The starting design was a 94-residue minibinder set against an acyl carrier protein from Flavobacteriaceae.

Target sequence: MDYIKKTIKDFFYEFIEDIELGDEEDYFESGIVNSLFAMQLVLFIEKTFKLQLTGEDLDIKKMNTINAVVELVNKKLEKVGQE

Starting design: SIRAKNIAALDEMLEMLKNYGEAHKRLSEFRKNIAKLYAVPPGDIPGIRKAARKALKALNKAIEAVKKVKDKALREKMLVLLGVWRIYLEDMLQ

The predicted pose of the binder on its target:
């Protein structure tokens, strides 16, 4: 498991200790997290990966699975490297 | 705990607003109301609802203050985050 994915999964399991979540499972629709999880995830990503998320990135539906979050982080890190 | 993480998130948001005095003040007042809400015993449903209503009033004032923040990227981010808090509190009051 790559570093980014492991880091995101470790963060997520601090919130849902007893429930196994598939990497493509929508964790908002399942109800296993509340609405504030989106806030926590945004702040965690910015601090952990030294990124700034903008209005385009703050679409909760683009962050509704583990794989979607990993993709967002990879895309943001790629753009930082291009500059 | 999750509640402690929620409070820590508000402290991070306060740091982001450190140069915007009115927005910082109103968000600090909101944070205090969330701490009070979290101090209500879990079985005290009327107390939880009363504290949530007080927190919502403080949240609305924080949102209005944040709307005046001139840094567009910061303003938009803060309004999204505060909107998530509104959903959370309104869900408690359903």
């Amino acid at each position: 498991m790559d570093y980014i994915k492991k880091t995101i999964k470790d963060f997520f399991y601090e919130f849902i200790e007893d429930i196994e979540l598939g990497d493509e499972e929508d964790y908002f629709e399942s109800g296993i997290v509340n609405s504030l999880f989106a806030m926590q995830l945004v702040l965690f990503i910015e601090k952990t990966f030294k990124l700034q998320l903008t209005g385009e990135d703050l679409d909760i539906k683009k962050m509704n699975t583990i794989n979607a979050v990993v993709e967002l982080v990879n895309k943001k890190l790629e753009k930082v490297g291009q500059e | 705990s999750i509640r402690a993480k929620n409070i820590a998130a508000l402290d991070e948001m306060l740091e982001m607003l450190k140069n915007y005095g009115e927005a910082h003040k109103r968000l600090s007042e909101f944070r205090k109301n969330i701490a009070k809400l979290y101090a209500v015993p879990p079985g005290d449903i009327p107390g939880i609802r009363k504290a949530a209503r007080k927190a919502l009033k403080a949240l609305n004032k924080a949102i209005e203050a944040v709307k005046k923040v001139k840094d567009k990227a910061l303003r938009e981010k803060m309004l999204v985050l505060l909107g998530v808090w509104r959903i959370y509190l309104e869900d408690m009051l359903q």

All structures and changes in binding described here were predicted by computation, and none was measured.

The binder met the target with its first and fourth helices. On helix 1, I2 and K5 lay against target F15, and K5 also formed a salt bridge with target E14 and a backbone hydrogen bond with target Q40. Binder N6 touched target L36 and hydrogen bonded to Q40, binder A9 rested on target M39, and binder E12 paired with target K47.

On helix 4, K77 formed a salt bridge with target E46 and joined binder V80 against target L58. Binder L81 and W85 met target M39, while binder V84, W85 and Y88 gathered around target L36. This design was the first reference, meaning the best design so far, on which each mutant was built and against which it was judged.

## Mutant 1: E12->V

As I read the prediction, E12->V was a loss for binding. The glutamate on helix 1 had formed a salt bridge with target K47, whereas valine leaned on target L43. The new hydrophobic contact apparently did not repay the loss of the charge pair, and E12 stayed.

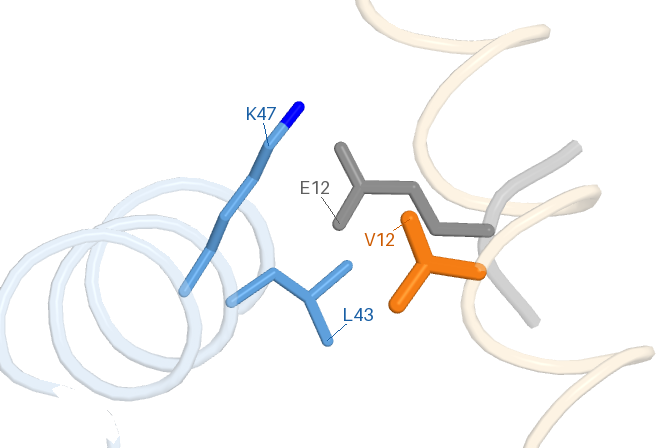
The E12->V swap, with the old side chain in gray, the new one in orange, and target L43 and K47 in blue. These views use one predicted model apiece and draw its polar contacts as dashes; the text goes by what most predictions agree on, which may be fewer bonds.

## Mutant 2: Y38->H

With Y38->H in place, the binder was predicted to bind the target far less readily. The tyrosine, on helix 2, had only grazed target L36, yet the histidine mutant could not be placed reliably on the target. So faint a contact did not explain so large a loss. The swap was dropped.

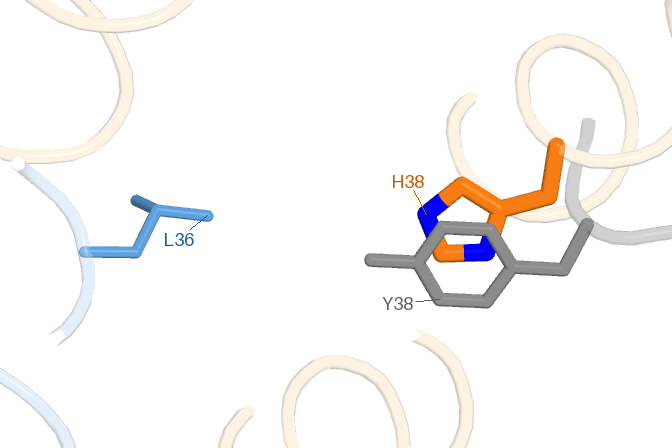
The Y38->H swap beside target L36.

## Mutant 3: A9->M

Per the model, A9->M probably lowered affinity for the target. Alanine had set its methyl group against target M39, and with methionine the binding arrangement became uncertain. A long side chain may have been hard to accommodate where helix 1 ran close to the target. The reference was unchanged.

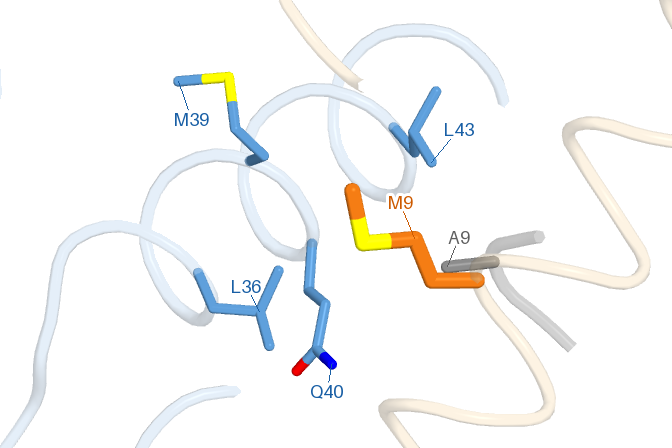
The A9->M swap with target L36, M39, Q40 and L43.

## Mutant 4: K77->Y

I took K77->Y to be a large predicted loss for binding. Lysine had done two jobs on helix 4, pairing with target E46 and lying against target L58. The mutant gave no dependable complex to inspect. Tyrosine offers nonpolar surface but no positive charge, so the missing salt bridge was a plausible cause, as was the bulk of the ring. K77 was retained.

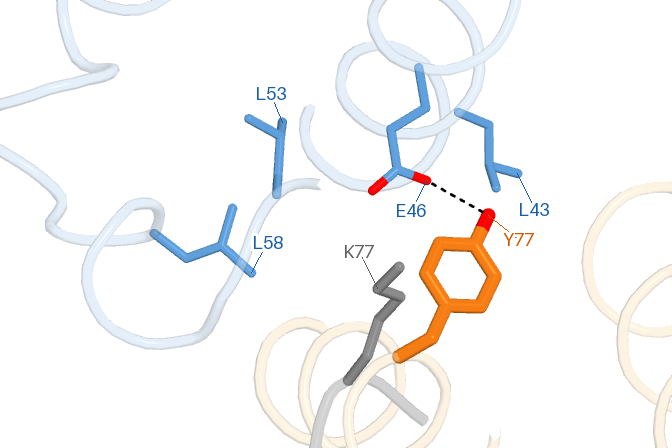
The K77->Y swap with target L43, E46, L53 and L58.

## Mutant 5: V84->A

Once it carried V84->A, the binder was expected to bind the target far more readily. Valine had rested on target L36. Alanine instead sat against target S35 and made a backbone hydrogen bond with it, while binder L81 gained contact with target L43.

The smaller side chain seemingly let helix 4 settle closer to the target, and alanine also suits a helix better than valine does. This mutant became the reference, and A84 was carried forward.

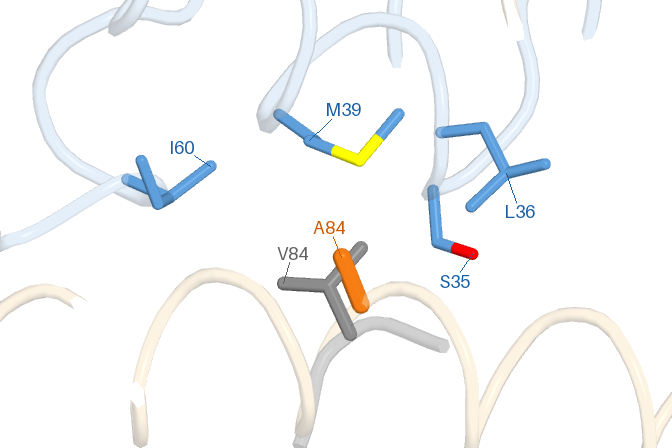
The V84->A swap with target S35, L36, M39 and I60.

## Mutant 6: K5->F

According to the model, K5->F probably cut affinity sharply. Lysine had tied helix 1 to target E14 by a salt bridge, to F15 by packing and to Q40 by a backbone hydrogen bond. With phenylalanine, no trustworthy placement emerged. An aromatic ring might suit target F15, but it could not replace the charge pairing, which likely mattered here. The reference kept K5.

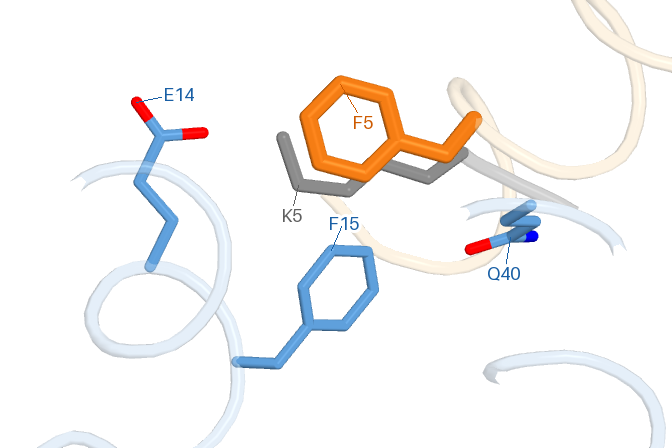
The K5->F swap with target E14, F15 and Q40.

## Mutant 7: E12->K

On my reading, E12->K was a heavy loss for computed binding. In this reference, the glutamate only brushed target L43 and K47. Lysine put a positive charge close to that of target K47, and binder L81 lost its contact with target L43. Repulsion was the likely cause, suggesting that even a lightly engaged position can be sensitive to charge. The swap was not kept.

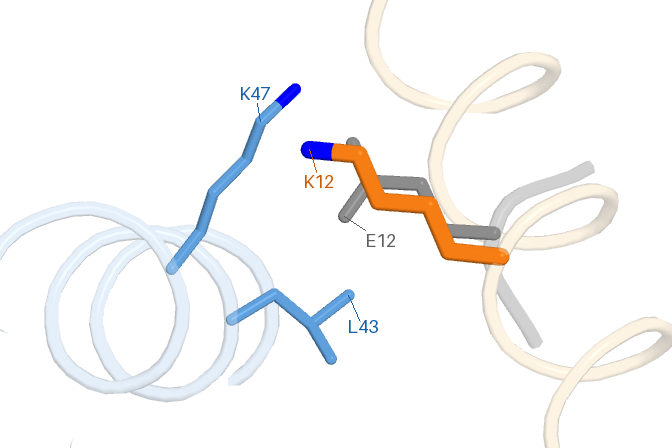
The E12->K swap near target L43 and K47.

## Mutant 8: Y88->V

After Y88->V, the modelled binder took to the target far less readily. Tyrosine on helix 4 had covered target L36 and made a backbone hydrogen bond with target S35. Valine still reached L36, but the hydrogen bond disappeared, as did the contact between binder N6 and target L36. The short, branched replacement may have altered how both helices sat around that leucine. Y88 remained.

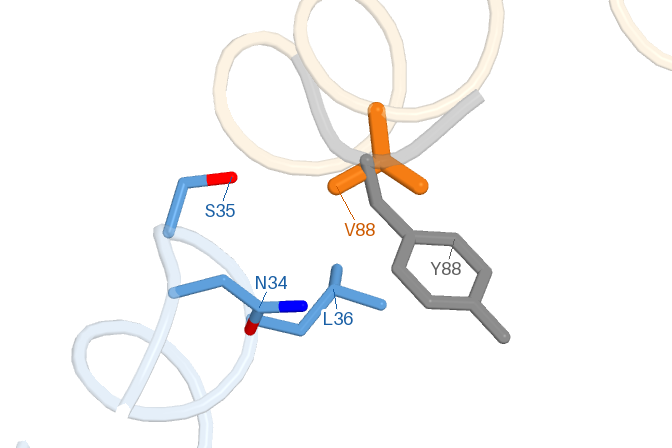
The Y88->V swap with target N34, S35 and L36.

## Mutant 9: M13->F

Per the model, M13->F probably left affinity about where it was. Methionine on helix 1 had scarcely reached target M39, whereas phenylalanine pressed against both M39 and L43. Binder L81, however, lost its own contact with target L43. The ring may simply have traded one piece of packing for another, and the reference kept M13.

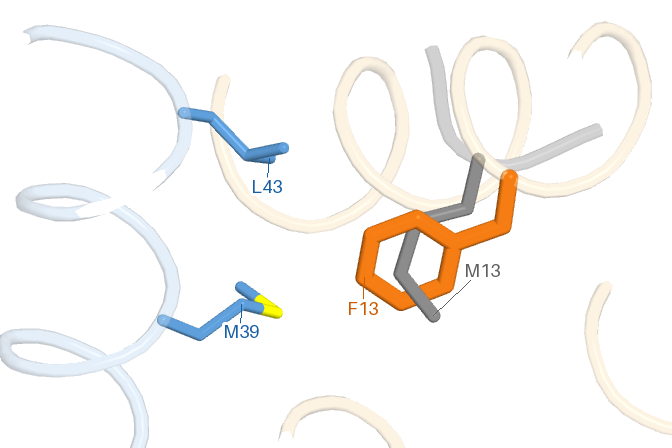
The M13->F swap beside target M39 and L43.

## Mutant 10: L81->V

As I saw it, L81->V was a major setback for predicted binding. Leucine had extended from helix 4 into the hydrophobic patch of target M39, V42 and L43. The valine mutant had no well-defined position on the target. Being shorter and branched next to the backbone, valine probably could not span that patch. The reference stood.

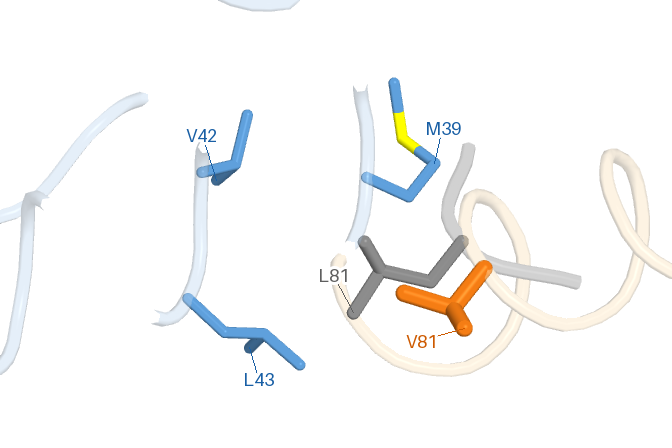
The L81->V swap with target M39, V42 and L43.

## Mutant 11: L81->A

With L81->A, the binder was computed to engage the target much less readily. The swap removed most of the side chain that had met target M39, V42 and L43, and the complex could no longer be modelled with confidence. Trimming to alanine had helped at binder position 84, but here it presumably left hydrophobic surface uncovered. Leucine stayed.

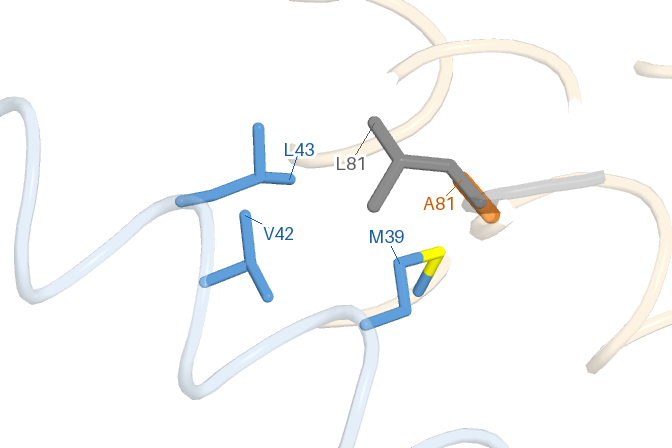
The L81->A mutant laid onto the reference's pose, with target M39, V42 and L43.

## Mutant 12: A9->V

The model indicated that A9->V probably lowered affinity a great deal. Alanine had touched target M39, while valine reached Q40 and L43 as well. Meanwhile, binder L81 lost contact with target V42. The extra bulk may have wedged the surfaces apart, so that more local contact meant a poorer overall fit. The swap was discarded.

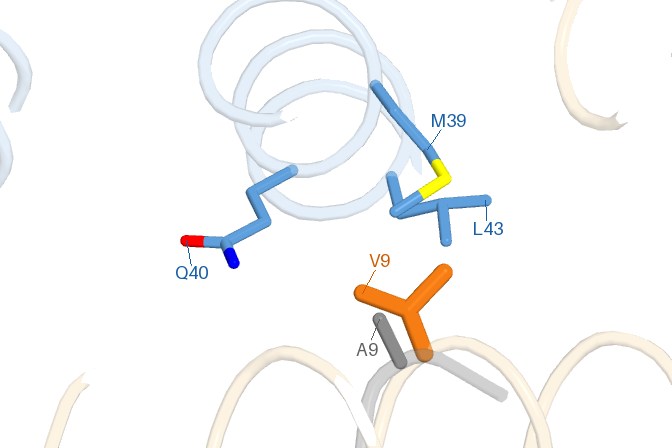
The A9->V swap with target M39, Q40 and L43.

## Mutant 13: R3->P

I read R3->P as a gain for predicted binding. Neither arginine nor proline kept up any contact with the target, so the interface did not explain the result. Proline is often tolerated in the first turn of a helix and might have steadied the start of helix 1, though that was only a guess. This mutant became the reference, carrying P3 along with A84.

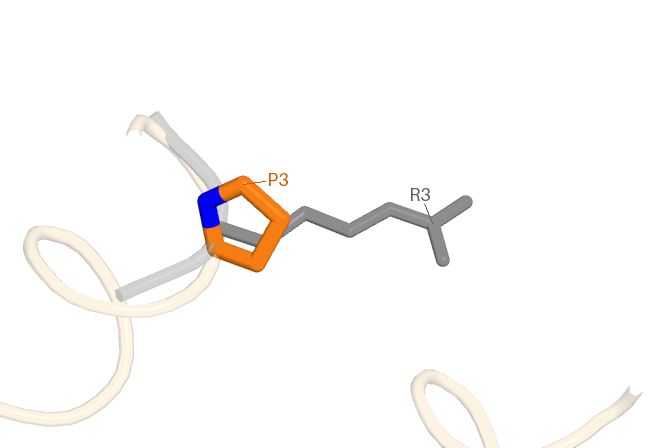
The R3->P swap, with no target residue near enough to be drawn.

## Mutant 14: Y38->W

Bearing Y38->W, the binder was predicted to bind far less readily. Tyrosine's glancing touch on target L36 gave way to a tryptophan with no lasting target contact. Elsewhere, binder N6 picked up target M39 and binder L81 lost target L43. Since both a smaller and a larger ring fared badly, tyrosine may have helped support the binder's contact helices. Y38 was kept.

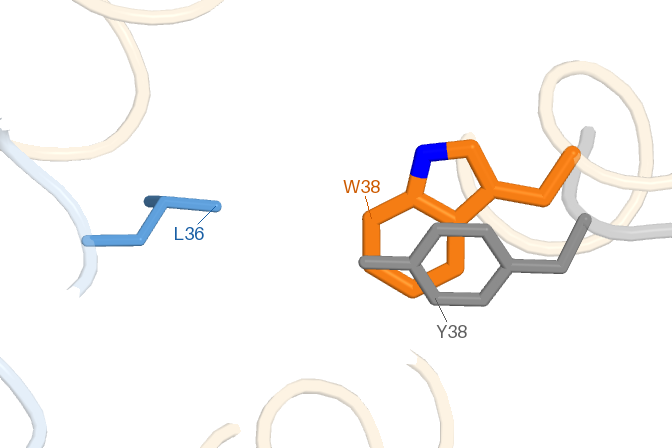
The Y38->W swap beside target L36.

## Mutant 15: A9->G

By the model's account, A9->G probably weakened affinity severely. Glycine removed the methyl group that had rested on target M39, and the binder's placement became unreliable. Lost packing and a more flexible helix 1 could both have contributed. Together with the methionine and valine mutants, this suggested a space closely fitted to alanine, which stayed.

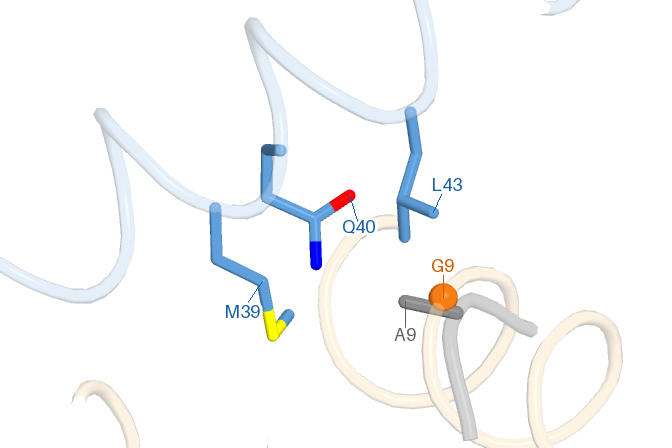
The A9->G swap with target M39, Q40 and L43.

## Mutant 16: L81->N

To my eye, L81->N was a large loss for modelled binding. Where leucine had nestled against target M39, V42 and L43, asparagine yielded no convincing bound arrangement. It is close to leucine in size, but its polar amide is costly to bury among nonpolar side chains. The position therefore seemed to need hydrophobic character as well as reach, and the swap was dropped.

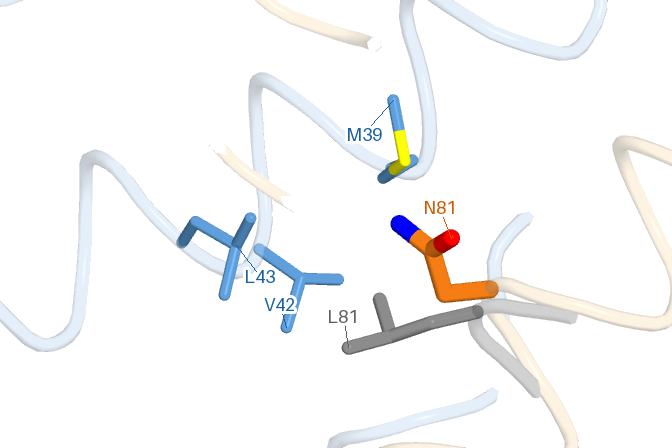
The L81->N mutant superimposed on the reference's pose, with target M39, V42 and L43.

## Mutant 17: L81->F

With L81->F in place, the binder was expected to bind the target much as before. Phenylalanine met target M39, V42 and L43, just as leucine had. A large hydrophobic side chain evidently sufficed where valine, alanine and asparagine had not, but the ring brought no clear advantage. The reference kept L81.

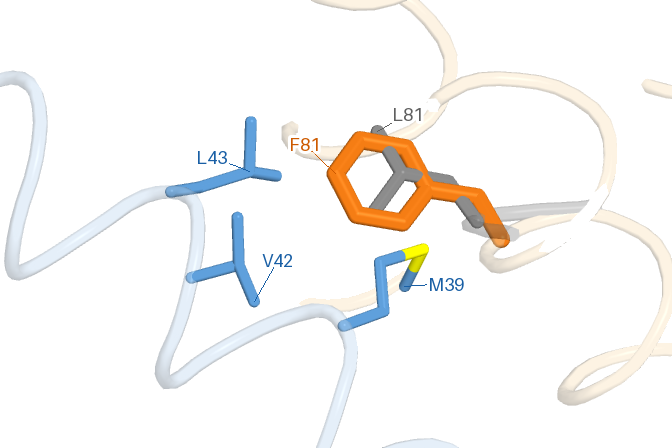
The L81->F swap with target M39, V42 and L43.

## Mutant 18: V80->F

Per the model, V80->F probably boosted affinity for the target. Valine on helix 4 had touched target L58 and I60. Phenylalanine kept those contacts and extended to target A38 and V42. Binder A84 also gained target L36, while binder L81 lost target L43. The ring likely filled hydrophobic space between the target's helix and the stretch around its L58, and the swap was carried forward.

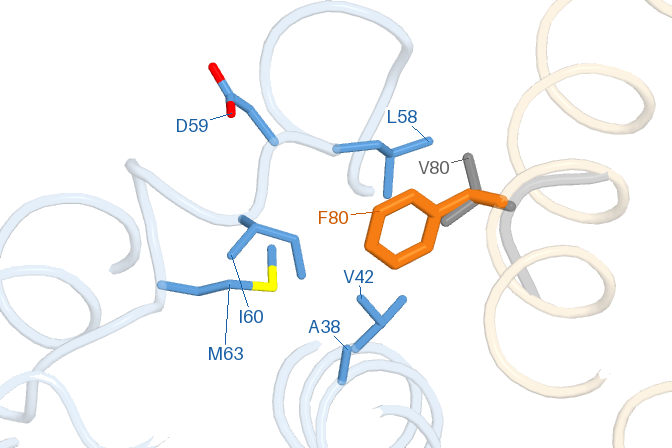
The V80->F swap with target A38, V42, L58, D59, I60 and M63.

## The final design and what the target favored

The best design combined R3->P, V80->F and V84->A. It was predicted to bind far better than the starting design, and its interface was modelled with confidence.

Final design: SIPAKNIAALDEMLEMLKNYGEAHKRLSEFRKNIAKLYAVPPGDIPGIRKAARKALKALNKAIEAVKKVKDKALREKMLFLLGAWRIYLEDMLQ

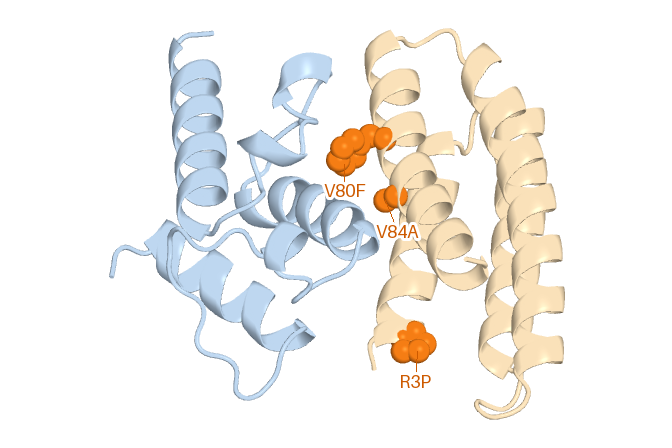
The whole final complex, with the target in pale blue, the binder in pale orange, and the side chains that differ from the start as orange spheres.

The predictions favored a hydrophobic center with each side chain sized to its place. Binder position 81 needed a large nonpolar residue, leucine or phenylalanine, over target M39 and V42. Position 80 did better with phenylalanine reaching target A38, V42, L58 and I60. Alanine was preferred at position 9, against target M39, and at position 84, beside target S35 and L36. Binder Y88 was favored over valine in that same region, where binder W85 and N6 also made contacts but were never varied.

Around this center, the predictions favored complementary charges, with binder K5 facing target E14, binder K77 facing target E46, and binder E12 facing target K47. They also preferred P3 and Y38 in the binder, for reasons the contacts left open. They counted against removing or reversing those charges, putting a short or polar residue at position 81, and either enlarging A9 or stripping it to glycine.